Side-chain substitutions in a nanobody modelled against a Plantibacter NIPSNAP family protein

The nanobody covered a largely helical surface of its target, a NIPSNAP family containing protein from Plantibacter, where acidic and nonpolar side chains lay beside a short stretch of loop. Binding was never measured, and all structures and outcomes described here were computational predictions.

Target sequence: MITIHLRYRIDPEQLDTFTEYGRRWIRLVNRLGGDHHGYFLPAEGDNDEAFALFTFPSLAAYEQYRIAAETDPECIEAYELVRGTGCILRFERRFQRPLFGDERDEESQA

Starting nanobody sequence: QVQLVETGGGLVQPGGSLRLSCTASGFTFSTYINTWYRQAPGKQRELVAVIGRPSSLTNYTDSVRGRFTISRDNTKNMVYLQMNSLKPEDTAVYYCNVLFNPSWGQGTQVTVSS

The predicted pose of the binder on its target:
């Protein structure tokens, strides 16, 4: 298994838009073969930073998800929420092996 | 400078067909994901069809699946939308674009009326 960690720098005046973007991507990642662990929005401290975490069975599965998302109408509509708005200023993507501390760790060994 | 030009709209009876064309200056369609959108009066612009970098990768919104076909001619640098079995609810201004381009053309009006 591989976990994707996204760190977003966002416009705090557009947090409602970002929240809807996140709500859609939780569902879309799950529909396209992932396991989404949620979006983590600003609360205290920096008001312009958010995170998302999701897991795929392999890097190959993640690649197939990326390809499928490029022509998926719901994924395109989710991208359209933020296109040209400045809502997402930048993001960083990291790839890590998950350690959940439960029975899900048996799948990470396959 | 990118400009998108949509043509081929018109007035058609229910059950009829139209073929929309999209041309662009400033880029080559085959290097982008190409899209068709439509906007009816008082409604938000909605995605209709998409074609990927390989022309074989196509997808459609449910309301047009099986009736509309997106295609691309790489030698002419043109994208098309073949619309068959047209219904009154397909009445809208149709826009072509490439994914992530914030600029829009003027669109082409399609009116389906008896």
């Amino acid at each position: 298994m591989i976990t994707i960690h996204l760190r977003y720098r966002i416009d705090p005046e557009q947090l409602d838009t970002f929240t809807e973007y996140g709500r859609r991507w939780i569902r879309l990642v799950n529909r396209l073969g992932g396991d989404h662990h949620g979006y983590f929005l600003p609360a205290e401290g920096d008001n312009d930073e958010a995170f998302a975490l999701f897991t795929f069975p392999s890097l190959a599965a993640y690649e197939q998800y990326r390809i499928a998302a490029e022509t998926d109408p719901e994924c395109i509509e989710a991208y359209e929420l933020v296109r040209g708005t400045g809502c997402i200023l930048r993001f960083e993507r990291r790839f890590q092996r998950p350690l959940f501390g439960d029975e899900r760790d048996e799948e990470s060994q396959a | 400078q990118v400009q998108l030009v949509e043509t081929g709209g018109g007035l058609v009876q229910p059950g009829g067909s139209l073929r929309l064309s999209c041309t662009a200056s400033g880029f080559t369609f085959s290097t982008y994901i190409n899209t068709w959108y439509r906007q009816a009066p008082g409604k938000q612009r909605e995605l209709v069809a998409v074609i990927g970098r390989p022309s074989s990768l196509t997808n459609y919104t449910d309301s047009v699946r099986g009736r509309f076909t997106i295609s691309r001619d790489n030698t002419k640098n043109m994208v098309y939308l073949q619309m068959n079995s047209l219904k009154p609810e397909d009445t809208a201004v149709y826009y072509c674009n490439v994914l992530f381009n914030p600029s829009w053309g003027q669109g082409t009006q399609v009116t389906v009326s008896s």

Residues were numbered sequentially along each chain, without an antibody scheme. Initially, binder CDR1 and CDR2 met target Glu70 and Thr71, the framework met Pro73, Ile76 and Glu80, and CDR3 reached Ile76, Tyr79 and Arg83. Each mutant was made from, and compared with, the best design so far, termed the parent. All substitutions were in the binder.

Ile33 to Lys was combined with Asn101 to Tyr. Ile33 had rested against target Glu70, and the backbone of Asn101 had hydrogen-bonded to target Arg83. The predicted outcome was a loss of binding. No reliable pose emerged, so neither substitution could be singled out, and the parent was kept.

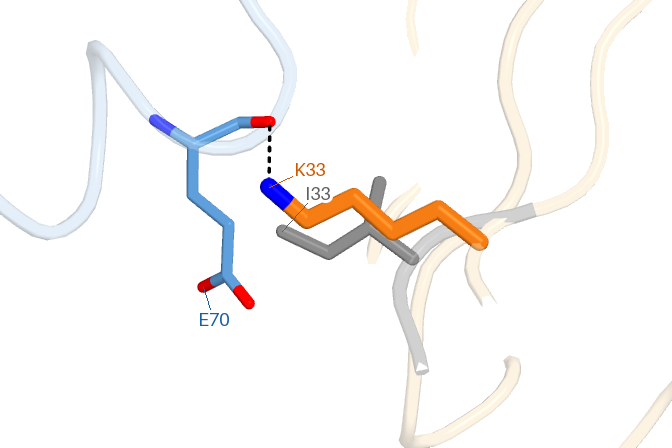
Ile33 to Lys beside target Glu70, with the old side chain gray, the new one orange and target residues blue. Only one of the repeated predictions is pictured each time, with dashes for its possible hydrogen bonds; some don't hold up in repeat predictions, and the text doesn't count them.

Pro54 to Arg was paired with Phe100 to Leu. Pro54 had made no consistent contact, while Phe100 had leaned on target Tyr79. When both were applied, the modelled interaction strengthened, giving a new parent. Arg54 formed salt bridges with target Glu63 and Glu70, packed against Ile67 and Glu70, and hydrogen-bonded to Glu70 through the backbone, though it lay near the like-charged Arg66. Leu100 stayed on Tyr79. A long cationic side chain plausibly suited this acidic patch, but its effect was not isolated.

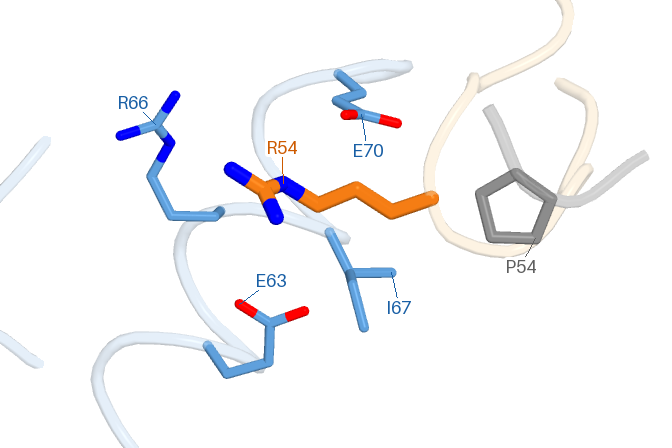
Pro54 to Arg among target Glu63, Arg66, Ile67 and Glu70, with the old binder superimposed on the new pose.

Phe29 to Leu, Ile33 to Val, Val98 to Ile and Leu99 to Arg were introduced together. Phe29 had lacked stable contacts, Ile33 had touched target Glu70, the Val98 backbone had bonded to Arg83, and Leu99 had covered Ile76 and Tyr79. This mutant was expected to bind more tightly and became the parent. The substituted positions kept their partners, except that Arg99 no longer packed on Ile76. The contacts did not explain the gain.

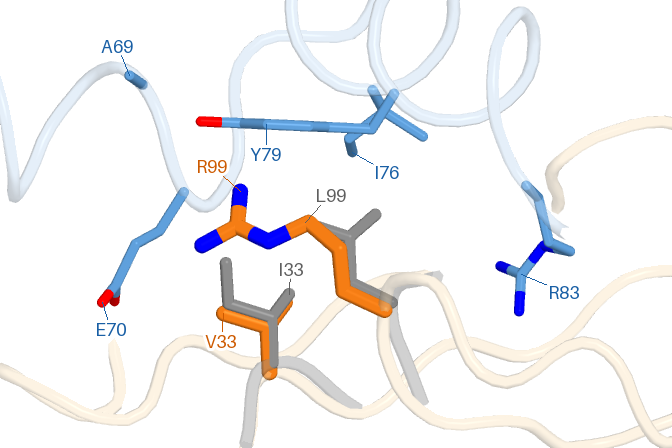
Leu99 to Arg and Ile33 to Val, with target Ala69, Glu70, Ile76, Tyr79 and Arg83.

Arg99 to Phe accompanied Pro102 to Ala. Arg99 had lain against target Tyr79, and Pro102 had grazed Arg83 and Gly84. The pair greatly decreased predicted affinity and was discarded. Phe99 reached both Ile76 and Tyr79, but binder Arg54 lost its salt bridge to target Glu63. The bulky ring, or the loss of proline's rigidity, may have shifted the binder.

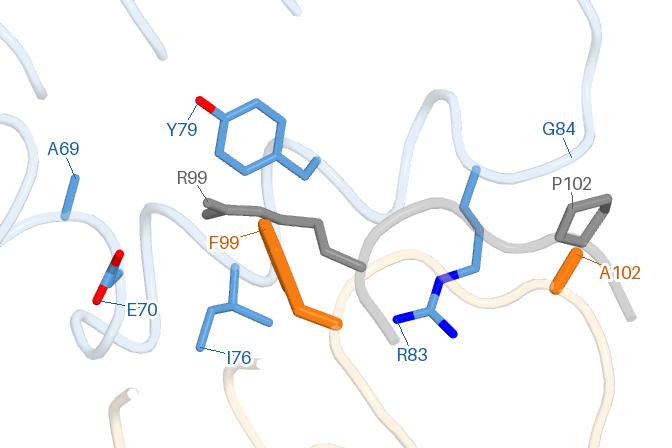
Arg99 to Phe and Pro102 to Ala, with target Ala69, Glu70, Ile76, Tyr79, Arg83 and Gly84.

Gly52 to Thr and Leu57 to Phe both altered CDR2. Gly52 had brushed target Glu70 and Thr71, and Leu57 had brushed Ile67 and Thr71. The computed outcome was a large loss of binding, and the parent stood. The complex could not be modelled with confidence. Both substitutions added bulk near the helix, which may have caused crowding.

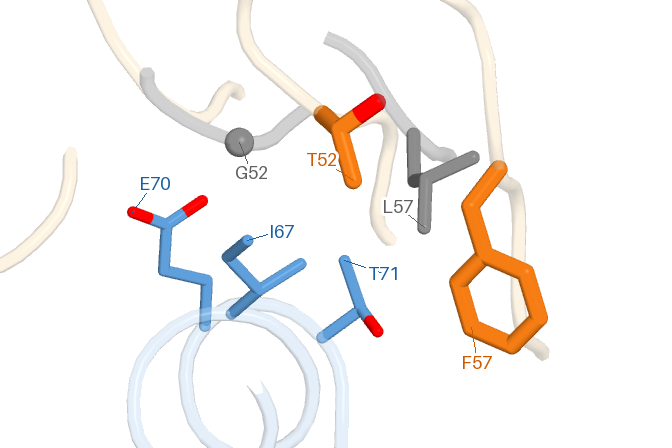
Leu57 to Phe and Gly52 to Thr, with target Ile67, Glu70 and Thr71.

Val50 to Leu was made with Arg53 to Asn. Val50 had sat against target Thr71 and Ile76, while Arg53 had held Glu70 by a salt bridge and a backbone hydrogen bond. With these applied, predicted binding weakened sharply, and the mutant was dropped. No dependable pose was found. Neutral Asn could not supply the salt bridge, although the larger Leu might also have been responsible.

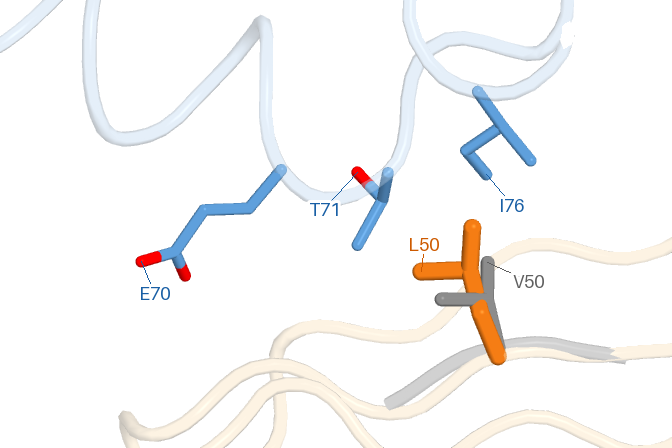
Val50 to Leu near target Glu70, Thr71 and Ile76, with the mutant overlaid on the parent's pose.

Val50 to Lys changed only the residue resting on target Thr71 and Ile76. This mutant was expected to bind far less tightly than the parent and was not retained. Its placement was uncertain, but a long, charged side chain probably fitted poorly in a snug, largely nonpolar site.

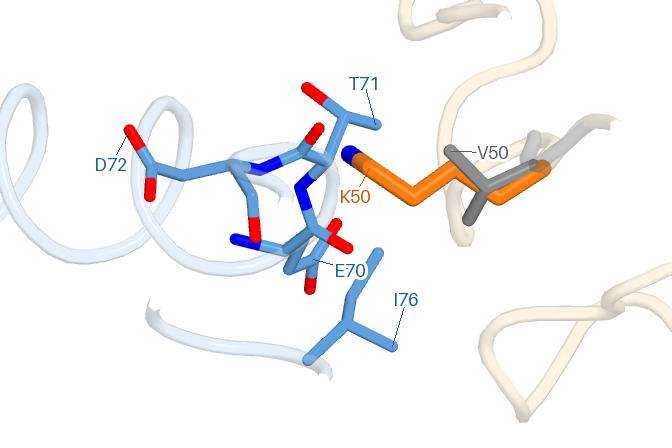
Val50 to Lys near target Glu70, Thr71, Asp72 and Ile76, with the mutant overlaid on the parent's pose.

Ile51 to Leu was combined with Asn101 to Leu. Ile51 had only skimmed target Thr71, and Asn101 had made its backbone bond to Arg83. The substitutions greatly decreased modelled affinity and were set aside. No convincing pose remained. A backbone bond needs no particular side chain, but Asn may have helped shape the loop that presented it.

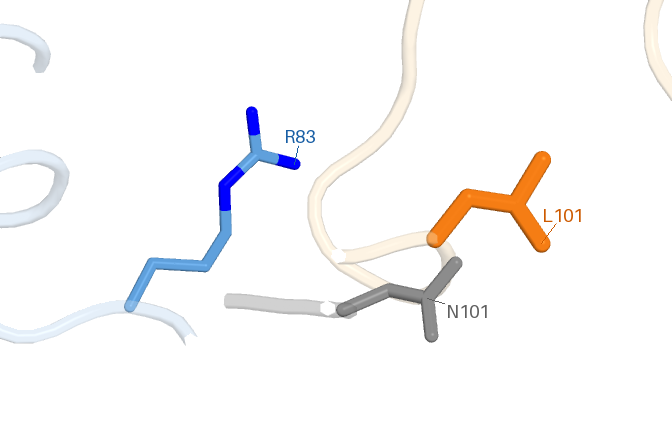
Asn101 to Leu beside target Arg83.

Asn97 to Gly and Leu100 to Ile both fell in CDR3. Asn97 had lightly touched target Arg83, and Leu100 had packed against Tyr79. The predicted outcome was a severe loss of binding, leaving the parent unchanged. The pose was unresolved. Either glycine's flexibility or isoleucine's branching near the backbone could have disturbed the loop.

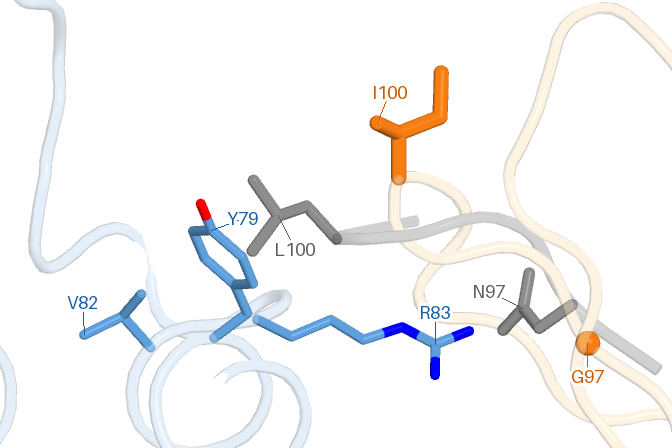
Leu100 to Ile and Asn97 to Gly, with target Tyr79, Val82 and Arg83.

Val33 to Ile, Gly52 to Ala, Ile98 to Val and Leu100 to Gly were made together. The old residues had contacted, respectively, target Glu70, Glu70 and Thr71 (faintly), Arg83 (through the backbone) and Tyr79. When all were applied, computed binding weakened greatly, and none was kept. No credible pose was obtained. Ile33 and Val98 had been tolerated in earlier parents, so added bulk at 52 or the missing side chain at 100 seemed likelier causes.

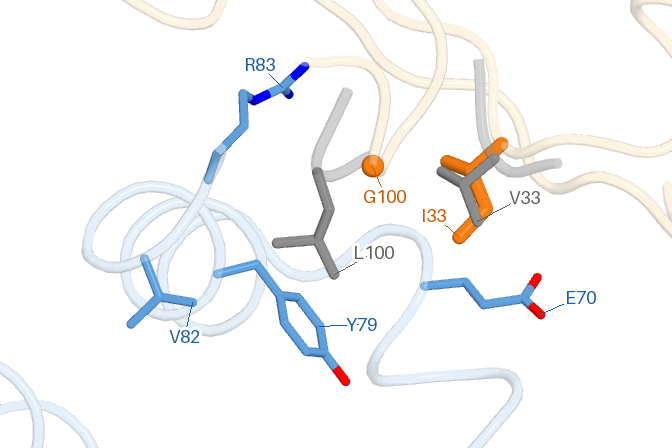
Leu100 to Gly and Val33 to Ile, with target Glu70, Tyr79, Val82 and Arg83.

Arg99 to Gly removed a side chain that had lain on target Tyr79. The mutant was predicted to bind much less tightly and was abandoned. Gly99 made a backbone hydrogen bond to Arg83 but no longer packed against Tyr79. In CDR2, Arg53 lost its backbone bond to target Glu70 and Arg54 its salt bridge to Glu63, suggesting that the side chain at 99 helped seat the whole binder.

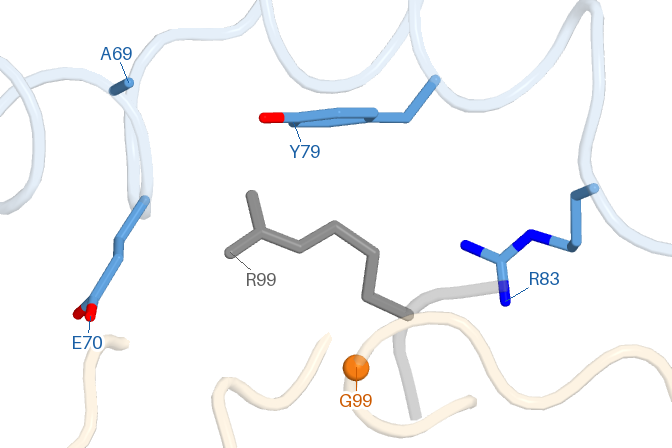
Arg99 to Gly, with target Ala69, Glu70, Tyr79 and Arg83.

Arg54 to Met was paired with Arg99 to Leu. Arg54 had lain along target Glu63, Arg66, Ile67 and Glu70, salt-bridging to Glu63, while Arg99 had touched Tyr79. The pair did not appreciably alter predicted affinity, so the parent remained. Met54 kept the packing on Arg66, Ile67 and Glu70 and the backbone bond to Glu70, while Leu99 covered Ile76 and Tyr79. Neither charge seemed essential, perhaps because nonpolar packing and relief of repulsion from Arg66 offset the lost salt bridge.

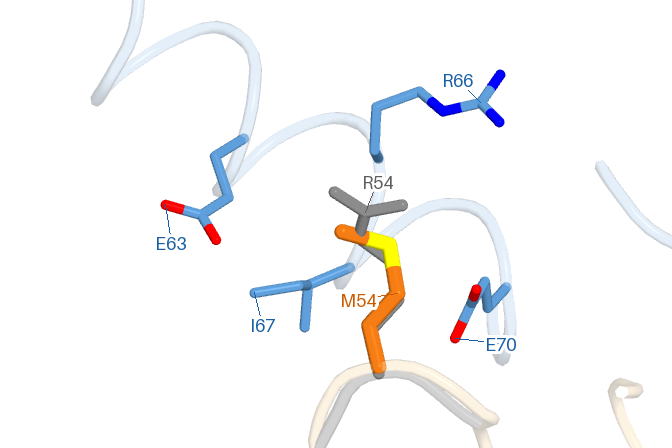
Arg54 to Met among target Glu63, Arg66, Ile67 and Glu70.

Tyr32 to Asn replaced a CDR1 residue that had made no lasting contact with the target. The predicted outcome was a gain in binding, and this mutant became the parent. Asn32 also stayed clear of the target, but binder Asn97 now packed against target Arg83, and Arg54 ceased packing against Arg66. The benefit was presumably indirect, through a rearrangement of the loops.

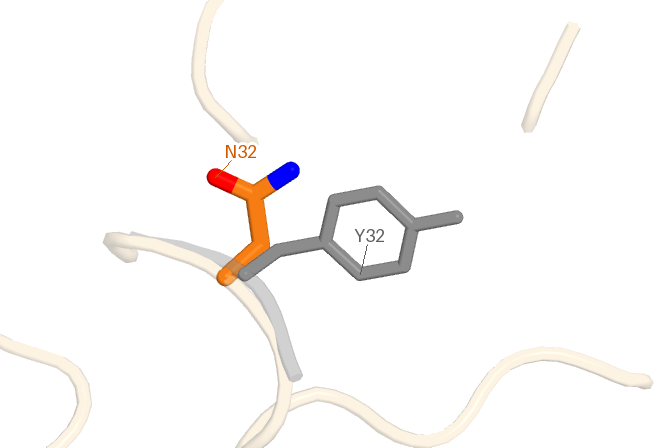
Tyr32 to Asn, with no target residue near enough to be drawn.

Arg99 to Val shortened the side chain facing target Tyr79. When it was applied, modelled binding weakened, and Arg was retained. Val99 still touched Tyr79, but binder Asn97 no longer packed against target Arg83. A short, branched residue may have supported CDR3 less well than Arg or Leu.

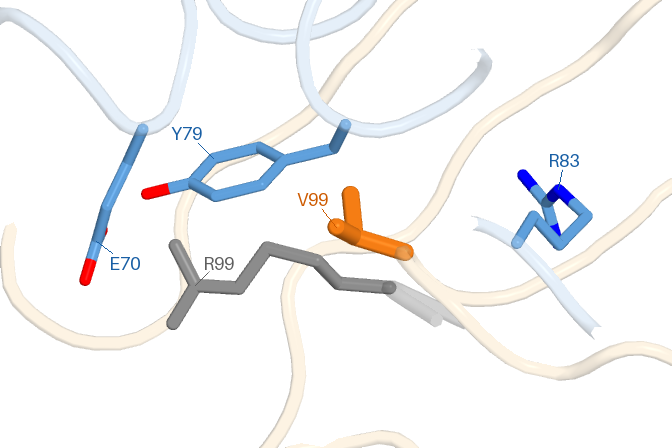
Arg99 to Val, with target Glu70, Tyr79 and Arg83.

Ile51 to Leu was tested alone, at a position that had been in marginal contact with target Thr71. The mutant was expected to bind less tightly and was not carried forward. Leu51 made no consistent contact, and packing was lost between binder Leu47 and target Pro73 and between binder Asn97 and target Arg83. Ile51 probably acted by supporting the binder's own structure.

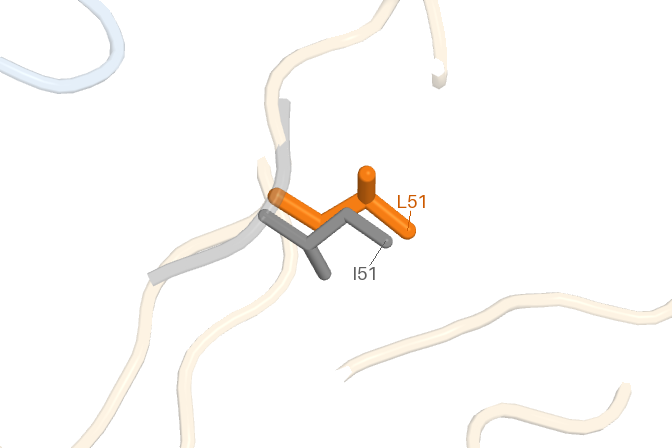
Ile51 to Leu, with no target residue within drawing range.

Leu57 to Phe was also tested alone. Leu57 had nestled against target Ile67 and Thr71. The substitution greatly decreased predicted affinity, and the parent was kept. No trustworthy pose was produced. The rigid ring was probably too large for this site, and could by itself have accounted for the earlier result with Gly52 to Thr.

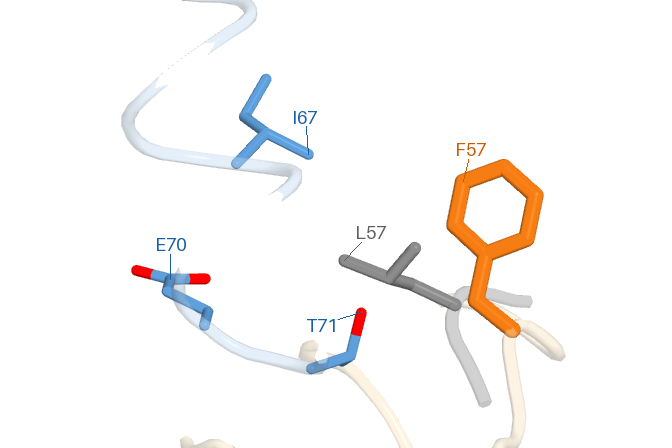
Leu57 to Phe beside target Ile67, Glu70 and Thr71.

The best design overall was the Tyr32 to Asn mutant, which also carried Phe29 to Leu, Ile33 to Val, Pro54 to Arg, Val98 to Ile, Leu99 to Arg and Phe100 to Leu. It was predicted to bind far better than the starting nanobody, with moderate confidence in the interface.

Final sequence: QVQLVETGGGLVQPGGSLRLSCTASGFTLSTNVNTWYRQAPGKQRELVAVIGRRSSLTNYTDSVRGRFTISRDNTKNMVYLQMNSLKPEDTAVYYCNIRLNPSWGQGTQVTVSS

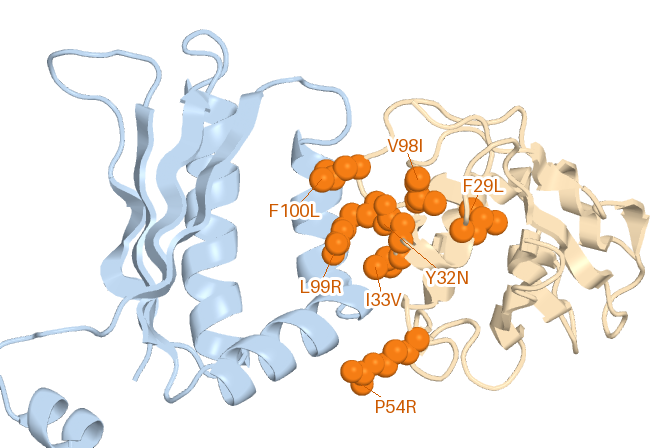
The final complex, with the target pale blue, the binder pale orange and side chains that differ from the start as orange spheres.

Overall, the predictions favored a binder that met target Glu70 with cationic Arg53 and compact Val33, and covered Ile67, Thr71, Pro73 and Ile76 with aliphatic Leu47, Val50 and Leu57. Framework Tyr37 hydrogen-bonded to target Glu80 and Arg83, and Asn59 to the Thr71 backbone. Target Tyr79 was best served by Arg or Leu at 99 together with Leu100, while Arg83 was held by the backbones of Ile98 and Asn101 and packed against Asn97 and Trp104. Position 54 accepted a long, flexible Arg or Met, and away from the main contacts Asn32 and Ile51 were preferred. The models argued against Lys at 50, Leu at 51, Phe at 57, and Gly or Val at 99. Enlarging Gly52 and replacing Arg53 or Asn101 also looked unfavorable, although these were tested only in combination with other substitutions.